Substitutions in a nanobody designed against rat CD8 alpha

The target is the Ig-like V-type domain of the T-cell surface glycoprotein CD8 alpha chain from Rattus norvegicus.

Target sequence: QLQLSPKKVDAEIGQEVKLTCEVLRDTSQGCSWLFRNSSSELLQPTFIIYVSSSRSKLNDILDPNLFSARKENNKYILTLSKFSTKNQGYYFCSITSNSVMYFS

Starting nanobody (VHH), numbered sequentially rather than by an antibody scheme: QLQLQESGPGLVKPSETLSLTCTVSGGSISALFYAWGWIRQPPGKGLEWIGHIFELGLAFYNPSLENRVTISVDTSKNQFSLKLSSVTAADTAVYYCARLDLLKSKFDHRGQGTLVTVSS

In silico complex, binder last:
């Protein structure tokens, strides 16, 4: 059981954005955040970051100053420190179900 | 060391379903930071991404194929599979299974490939 918030974000360039996946039963499992770019290309989703209570692991090709994540109790929070048009698209968290977020 | 091996019929009749299995050895399909994918190369053409699946069942597909394709994972057998329905001669290709390294965003291992011919 999984609850995403927000379901949609209208972010300004340079804005900090936080996305939350909340698991309605506490678990020791981690969460993987994934991203699918909305700009026209039929690209496979990109792994962003894995986060658990004890660790996080960012995709080696991504900037750690721009992407971070943490677990607070039953919430897994992805932070984009400075939104840009390259971040526009659909975000997924992967624990037990598919979840979709999109930016404009 | 990690090995991926495709198996399945090499000949499929038009309108039927192409079905392939990839067996993973020397590593676990449940390992963190990997996804498991299928790619193909039609005769005289470049490689085409079909899709990939995460161990927990989340799958992503090439939109040009997504209404006909299903990728599945069976962690108990350390295998993942491809089903492509309603095949035509255009689906004739060498099919490869592959491992996607999520941290580097690239496929780092690929099977030898298996030719599948769609023919009457």
């Amino acid at each position: 059981q999984l609850q995403l918030s927000p379901k949609k974000v209208d972010a300004e360039i340079g804005q900090e954005v936080k996305l939350t996946c909340e698991v309605l039963r506490d678990t020791s499992q981690g969460c993987s955040w994934l991203f699918r770019n909305s700009s026209s290309e039929l690209l496979q989703p990109t792994f962003i970051i894995y986060v658990s209570s004890s660790r996080s692991k960012l995709n080696d090709i991504l900037d750690p100053n721009l992407f971070s994540a943490r677990k607070e109790n039953n919430k897994y929070i992805l932070t984009l420190s400075k939104f840009s048009t390259k971040n526009q698209g659909y975000y997924f968290c992967s624990i037990t179900s598919n979840s979709v977020m999109y930016f404009s | 060391q990690l090995q991926l091996q495709e198996s399945g019929p090499g000949l499929v009749k038009p309108s039927e379903t192409l079905s392939l299995t990839c067996t993973v050895s020397g590593g676990s399909i449940s390992a963190l930071f990997y996804a498991w994918g299928w790619i193909r190369q039609p005769p005289g053409k470049g490689l085409e991404w079909i899709g990939h699946i995460f161990e927990l069942g989340l799958a992503f597909y090439n939109p040009s194929l997504e209404n006909r394709v299903t990728i599945s994972v069976d962690t108990s057998k350390n295998q993942f599979s491809l089903k492509l329905s309603s095949v035509t001669a255009a689906d004739t290709a060498v099919y490869y299974c592959a491992r996607l390294d999520l941290l580097k965003s690239k496929f780092d291992h690929r099977g030898q490939g298996t030719l599948v011919t769609v023919s009457s």

All structures and binding effects here are computed, and only experiments could confirm them.

Variant 1. L56V shortens a CDR2 leucine of the binder that only grazes target I95. The variant ranks lower than the reference, meaning the best design so far, which here is the starting nanobody. It has no reliably modelled binding position, so the valine's contacts are unknown. The leucine's light contact does little to explain the loss, and L56 stays.

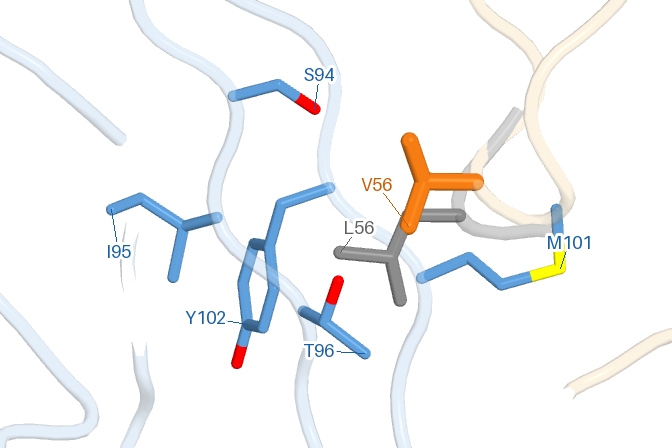
L56V beside target S94, I95, T96, M101 and Y102, with the old side chain in gray, the new one in orange and target residues in blue. In every panel, a dashed line is a polar contact in that particular model; some don't hold up in repeat predictions, and the text doesn't count them.

Variant 2. F33D puts an aspartate in CDR1, in place of a phenylalanine that rests against target F47, Y50 and K57. The modelled interaction gets weaker, and the binder can no longer be placed with confidence. Aromatic rings and the hydrocarbon stem of a lysine make good neighbors for a phenyl ring. A small carboxylate probably covers them poorly and is costly to remove from water.

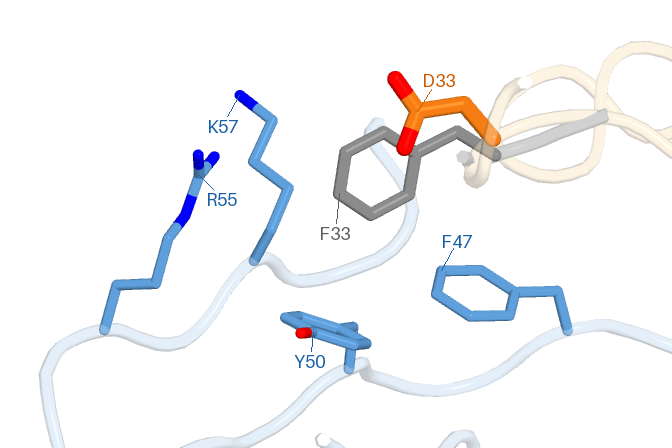
F33D with target F47, Y50, R55 and K57, the variant laid onto the earlier design's pose.

Variant 3. S105Y replaces a CDR3 serine that hydrogen-bonds to target N59. The predicted effect is negative, and no dependable arrangement of the complex emerges. Tyrosine also has a hydroxyl, but carries it much farther from the backbone on a bulky ring, so it plausibly cannot make the same bond in the same space.

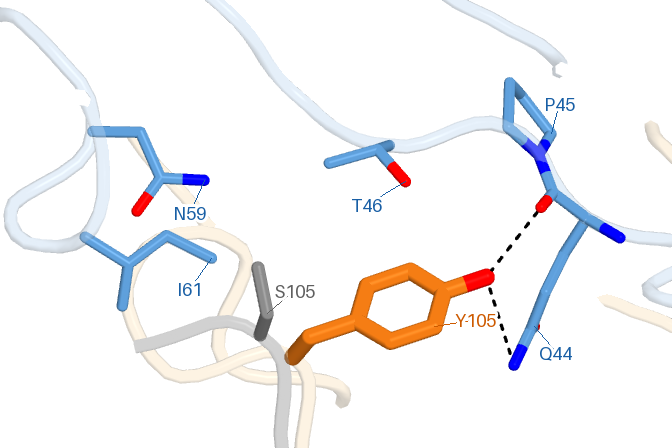
S105Y near target Q44, P45, T46, N59 and I61.

Variant 4. L56D introduces a negative charge at the CDR2 position that brushes target I95. The ranking is about the same, and the reference keeps leucine. The binder adopts a different pose, in which D56 forms a salt bridge with target K57 but also lies near the like charge of target D60. Attraction and repulsion may offset each other, although the changed pose makes it hard to say why aspartate is tolerated when valine is not.

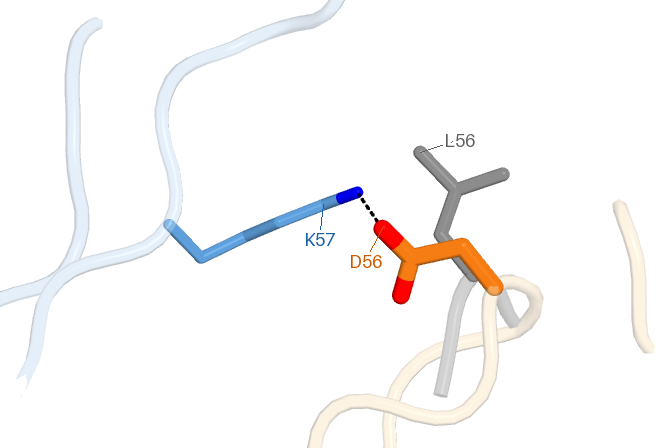
L56D with target K57, the old binder laid onto the new pose.

Variant 5. L103H changes a CDR3 leucine that lies against target F47 and K57 while its backbone hydrogen-bonds to the backbone of target D60. The substitution is expected to reduce affinity. The binder's placement becomes uncertain, leaving no new contacts to inspect. A flat, polar imidazole is probably a poor replacement for leucine on this largely nonpolar surface.

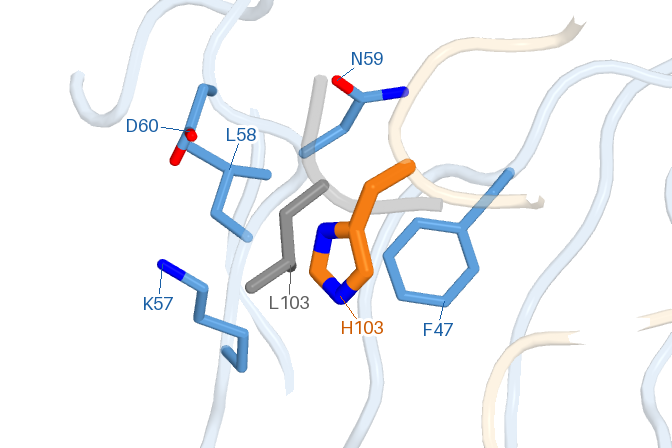
L103H among target F47, K57, L58, N59 and D60.

Variant 6. L103Q puts glutamine in place of the same leucine, with its packing against target F47 and K57 and its backbone bond to target D60. The modelled interface deteriorates, and the complex has no well-defined geometry. Glutamine is more flexible than histidine yet also loses, which suggests that the position needs leucine's hydrophobic bulk.

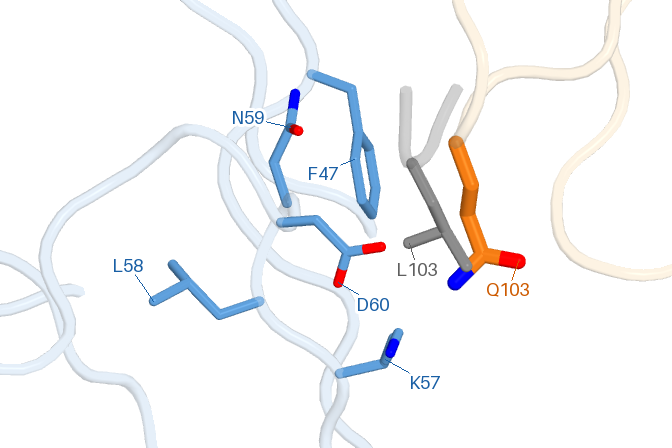
L103Q among target F47, K57, L58, N59 and D60.

Variant 7. F107Y adds a hydroxyl to a CDR3 phenylalanine that just reaches target Q44. This variant ranks higher and becomes the reference. The tyrosine makes the same marginal contact with Q44, so the contacts do not explain the gain. One possibility is that a more polar ring suits a position partly exposed to water.

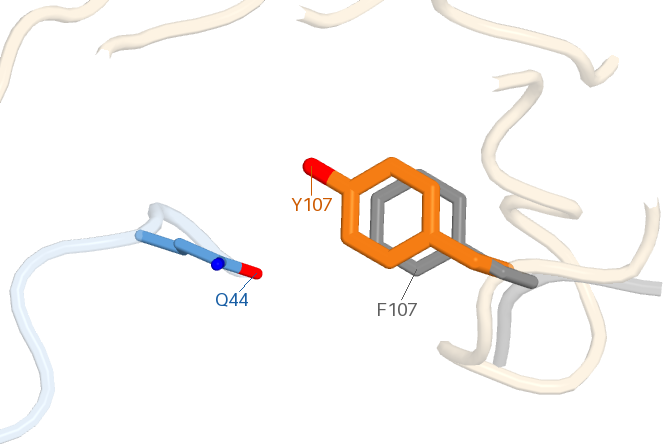
F107Y next to target Q44.

Variant 8. K104S exchanges a CDR3 lysine, which forms a salt bridge with target D60, for serine. The modelled interaction gets weaker, so K104 stays. No trustworthy pose is found for the variant. Serine is short and neutral, which makes the missing charge pair the likely cause.

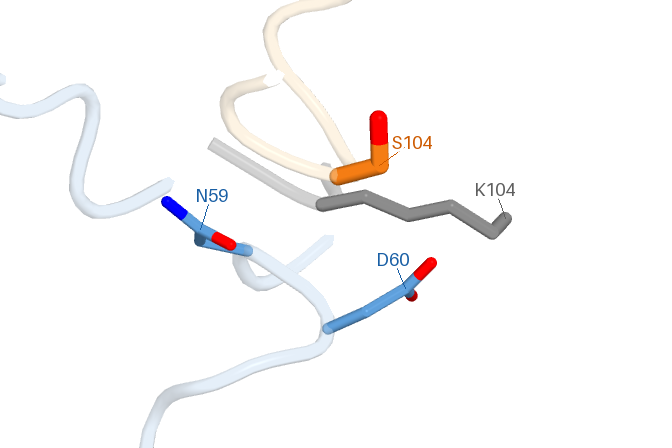
K104S with target N59 and D60.

Variant 9. L100V trims a CDR3 leucine that has no persistent contact with the target. The predicted effect is positive, and the reference now carries F107Y+L100V. The valine has no consistent target partner in this variant either, so direct contacts offer no explanation. A smaller, beta-branched residue might help the loop settle into a suitable shape, but that is conjecture.

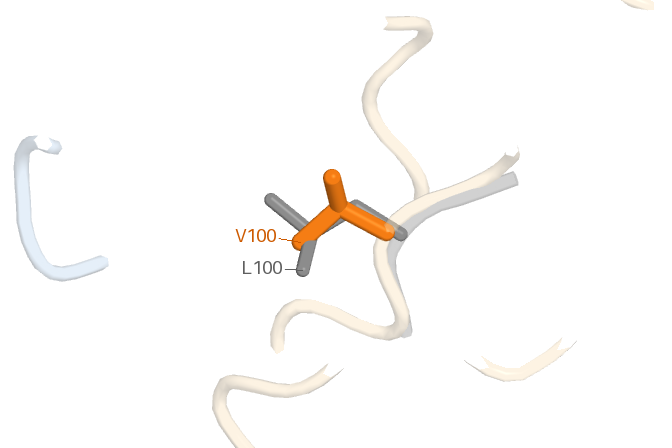
L100V, with no target residue close enough to be drawn.

Variant 10. L32M places methionine in CDR1, where the leucine leans on target Y50. The modelled interface improves, and L32M is carried forward. Methionine keeps the contact with Y50, and elsewhere the binder's framework residue W49 gains packing against target P45. The flexible, sulfur-containing chain may adapt better to the aromatic ring and let the binder seat itself a little differently.

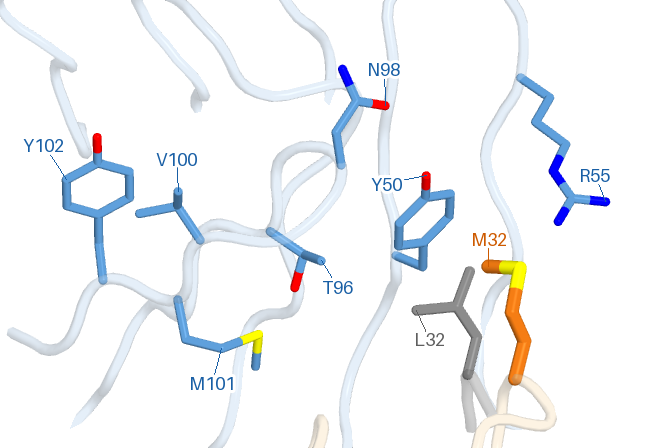
L32M with nearby target residues, including Y50, R55, T96 and M101.

Variant 11. E55D shortens a CDR2 glutamate that hydrogen-bonds to target S32, S94 and T96 and rests against target M101. Predicted affinity is essentially unchanged, and the reference retains E55. The aspartate packs against T96 without those hydrogen bonds, while binder F54 picks up contacts with target S32 and F47. The added packing may make up for the lost polar interactions.

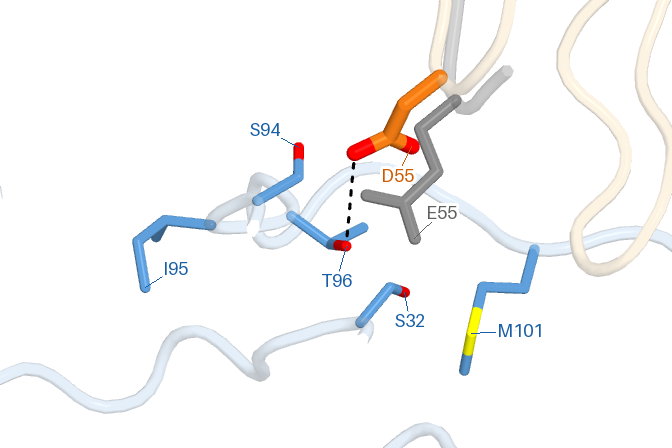
E55D beside target S32, S94, I95, T96 and M101.

Variant 12. G57W installs a tryptophan at a CDR2 glycine that skims target M101 and F103. The variant ranks about level with the reference and is not adopted. The new ring lies against target S94. There appears to be room for a large side chain here, but covering a small polar residue probably offers little reward.

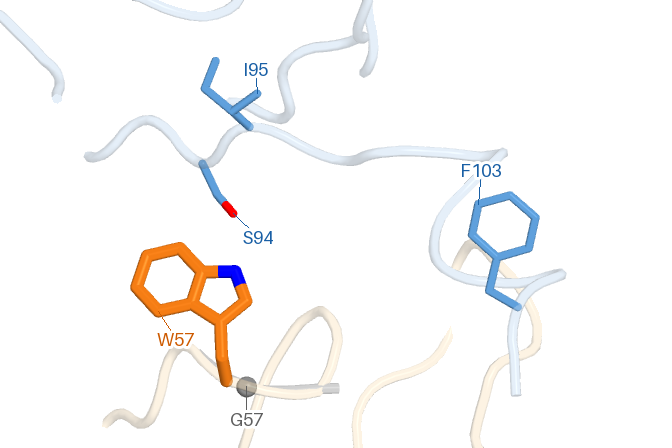
G57W near target S94, I95 and F103.

Variant 13. E55N both shortens and neutralizes the CDR2 glutamate that bonds to target S32, S94 and T96 and contacts target M101. The predicted effect is neutral, so E55 remains. Asparagine keeps a hydrogen bond to S94 alone. Together with E55D, this suggests that neither glutamate's charge nor its full reach is essential beside these target hydroxyls.

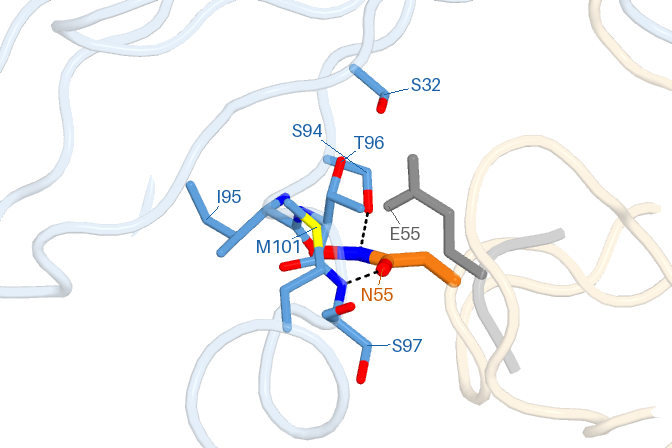
E55N beside target S32, S94, I95, T96, S97 and M101.

Variant 14. L103T brings threonine to the CDR3 position where leucine covers target F47 and K57 and pairs its backbone with that of target D60. The variant ranks lower. Threonine preserves the backbone bond and the K57 contact but no longer reaches F47. Histidine, glutamine and threonine all lose here, and the simplest reading is that leucine's nonpolar contact with the target ring matters.

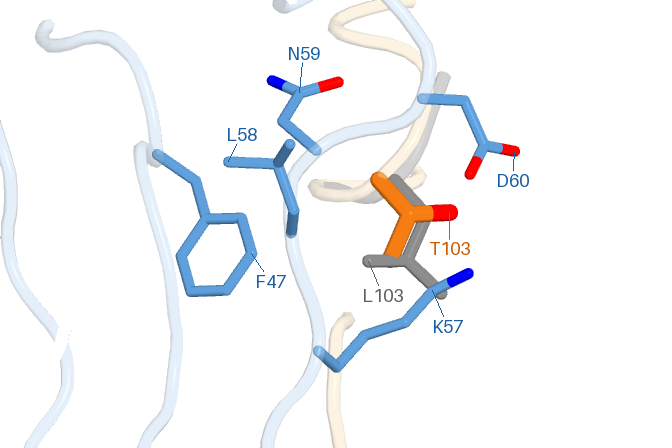
L103T among target F47, K57, L58, N59 and D60.

Variant 15. K104S is now made in a reference that has since acquired L100V+L32M, where the lysine still pairs with target D60. The substitution is expected to reduce affinity in this background too. This time a pose can be read, and the serine makes only glancing contact with target N59 and I61. Binder E55 gains packing against target T96, while binder W49 loses its contact with target P45. The repeated result supports the inference that the salt bridge is valuable.

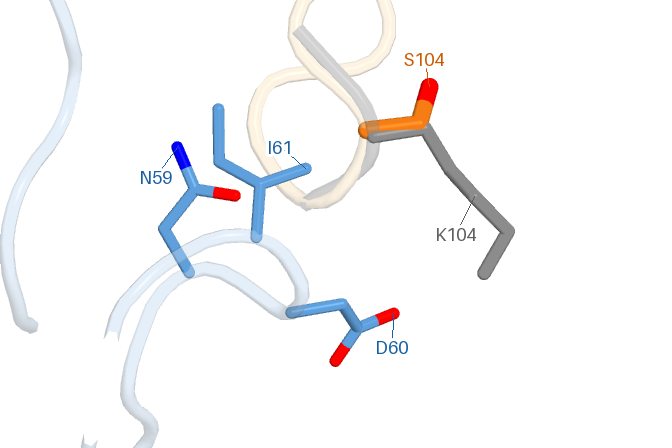
K104S with target N59, D60 and I61.

Variant 16. L102K substitutes lysine for a CDR3 leucine that sits against target F47 and makes a backbone hydrogen bond to target N59. The modelled interface deteriorates, and L102 is kept. Lysine retains both interactions, so the contacts alone do not account for the drop. Its stem can mimic some of leucine's packing, but its charged tip may be unfavorable beside a hydrophobic patch.

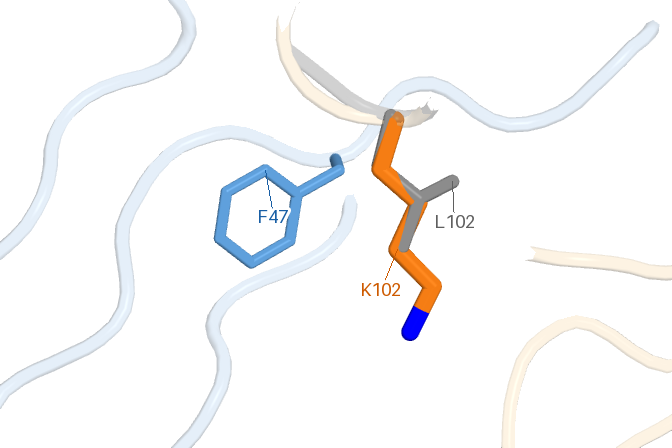
L102K next to target F47.

Variant 17. H52T replaces a CDR2 histidine that presses against target Q44 with threonine. The modelled interaction gets stronger, and H52T joins the reference. Threonine hydrogen-bonds to Q44, and the framework contacts shift as well: binder W49 gains target L42, while binder P63 trades target L43 for E41 and L42. The smaller polar residue probably suits the glutamine's amide and may let this target loop settle against the framework. The bond and the repacking arrive together, so their contributions cannot be separated.

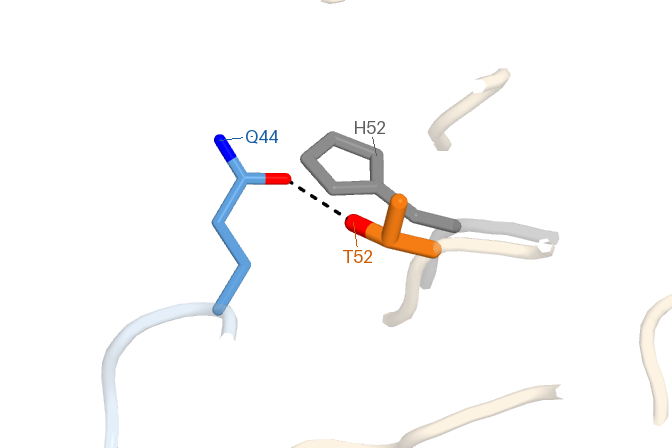
H52T next to target Q44.

Variant 18. Y107R puts arginine in place of the CDR3 tyrosine, which in the current reference packs against target Q44. The modelled interaction is about as strong as before, and Y107 stays. Arginine touches Q44 only lightly. Since loosening this contact costs little, close aromatic packing here is probably not a major source of predicted affinity.

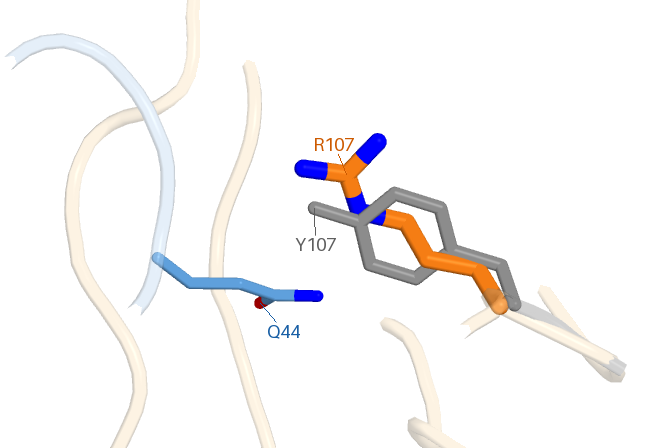
Y107R next to target Q44.

Variant 19. F33L swaps the CDR1 ring that lies against target F47, Y50 and K57 for an aliphatic side chain. The predicted effect is negative, and F33 is retained. Leucine reaches the same target residues, while binder T52 gains packing against target Q44 and binder L56 loses it against target T96. Taken with F33D, this suggests that hydrophobicity alone is not enough, and that the broad face of a ring fits this aromatic patch better.

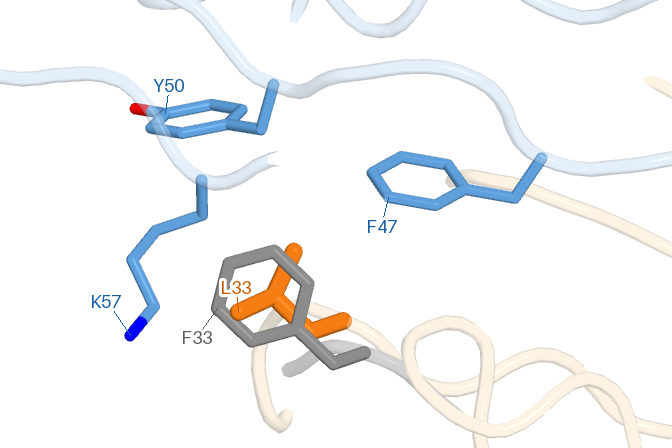
F33L with target F47, Y50 and K57.

The best design overall is variant 17, which carries L32M+H52T+L100V+F107Y. It ranks far higher than the starting nanobody, and its interface is predicted with confidence.

Final sequence: QLQLQESGPGLVKPSETLSLTCTVSGGSISAMFYAWGWIRQPPGKGLEWIGTIFELGLAFYNPSLENRVTISVDTSKNQFSLKLSSVTAADTAVYYCARVDLLKSKYDHRGQGTLVTVSS

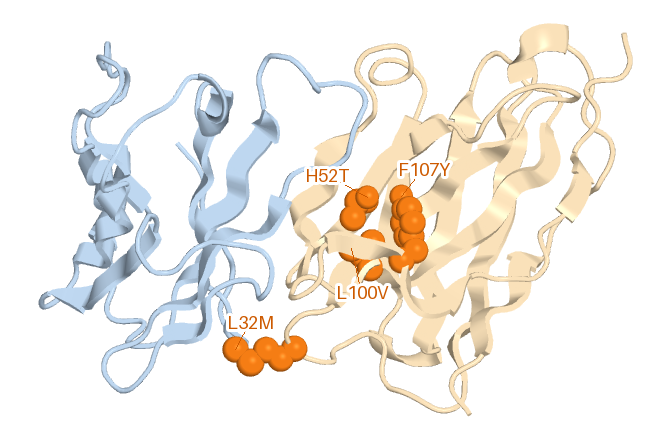
The whole final complex, with the target in pale blue, the binder in pale orange and the side chains that differ from the start as orange spheres.

Against this target, the predictions favor nonpolar cover for the patch formed by target F47, Y50 and K57. On the binder, that means an aromatic ring at position 33, methionine in preference to leucine at 32, and leucines at 102 and 103. Beside this patch, they favor specific polar partners from CDR3: a positive K104 for target D60 and a small S105 for target N59, supported by backbone hydrogen bonds from binder residues 102 and 103.

At the target loop from E41 to P45, the predictions prefer a small hydrogen-bonding threonine at binder position 52, with framework W49 and P63 packed alongside. Binder V100 and Y107 both contact target Q44 in the final model, though the reasons for their gains are unclear and arginine does about as well at 107. Binder F54 and F60 cover target L34 and P45, but no variant tests their importance.

Binder positions 55 and 57 look more permissive, accepting shorter polar residues and tryptophan, respectively, with no clear predicted gain or loss. The changes to avoid, according to the predictions, are removing the ring at binder position 33, placing polar or charged side chains at 102 or 103, removing the charge at 104, putting a bulky ring at 105, and shortening L56 to valine.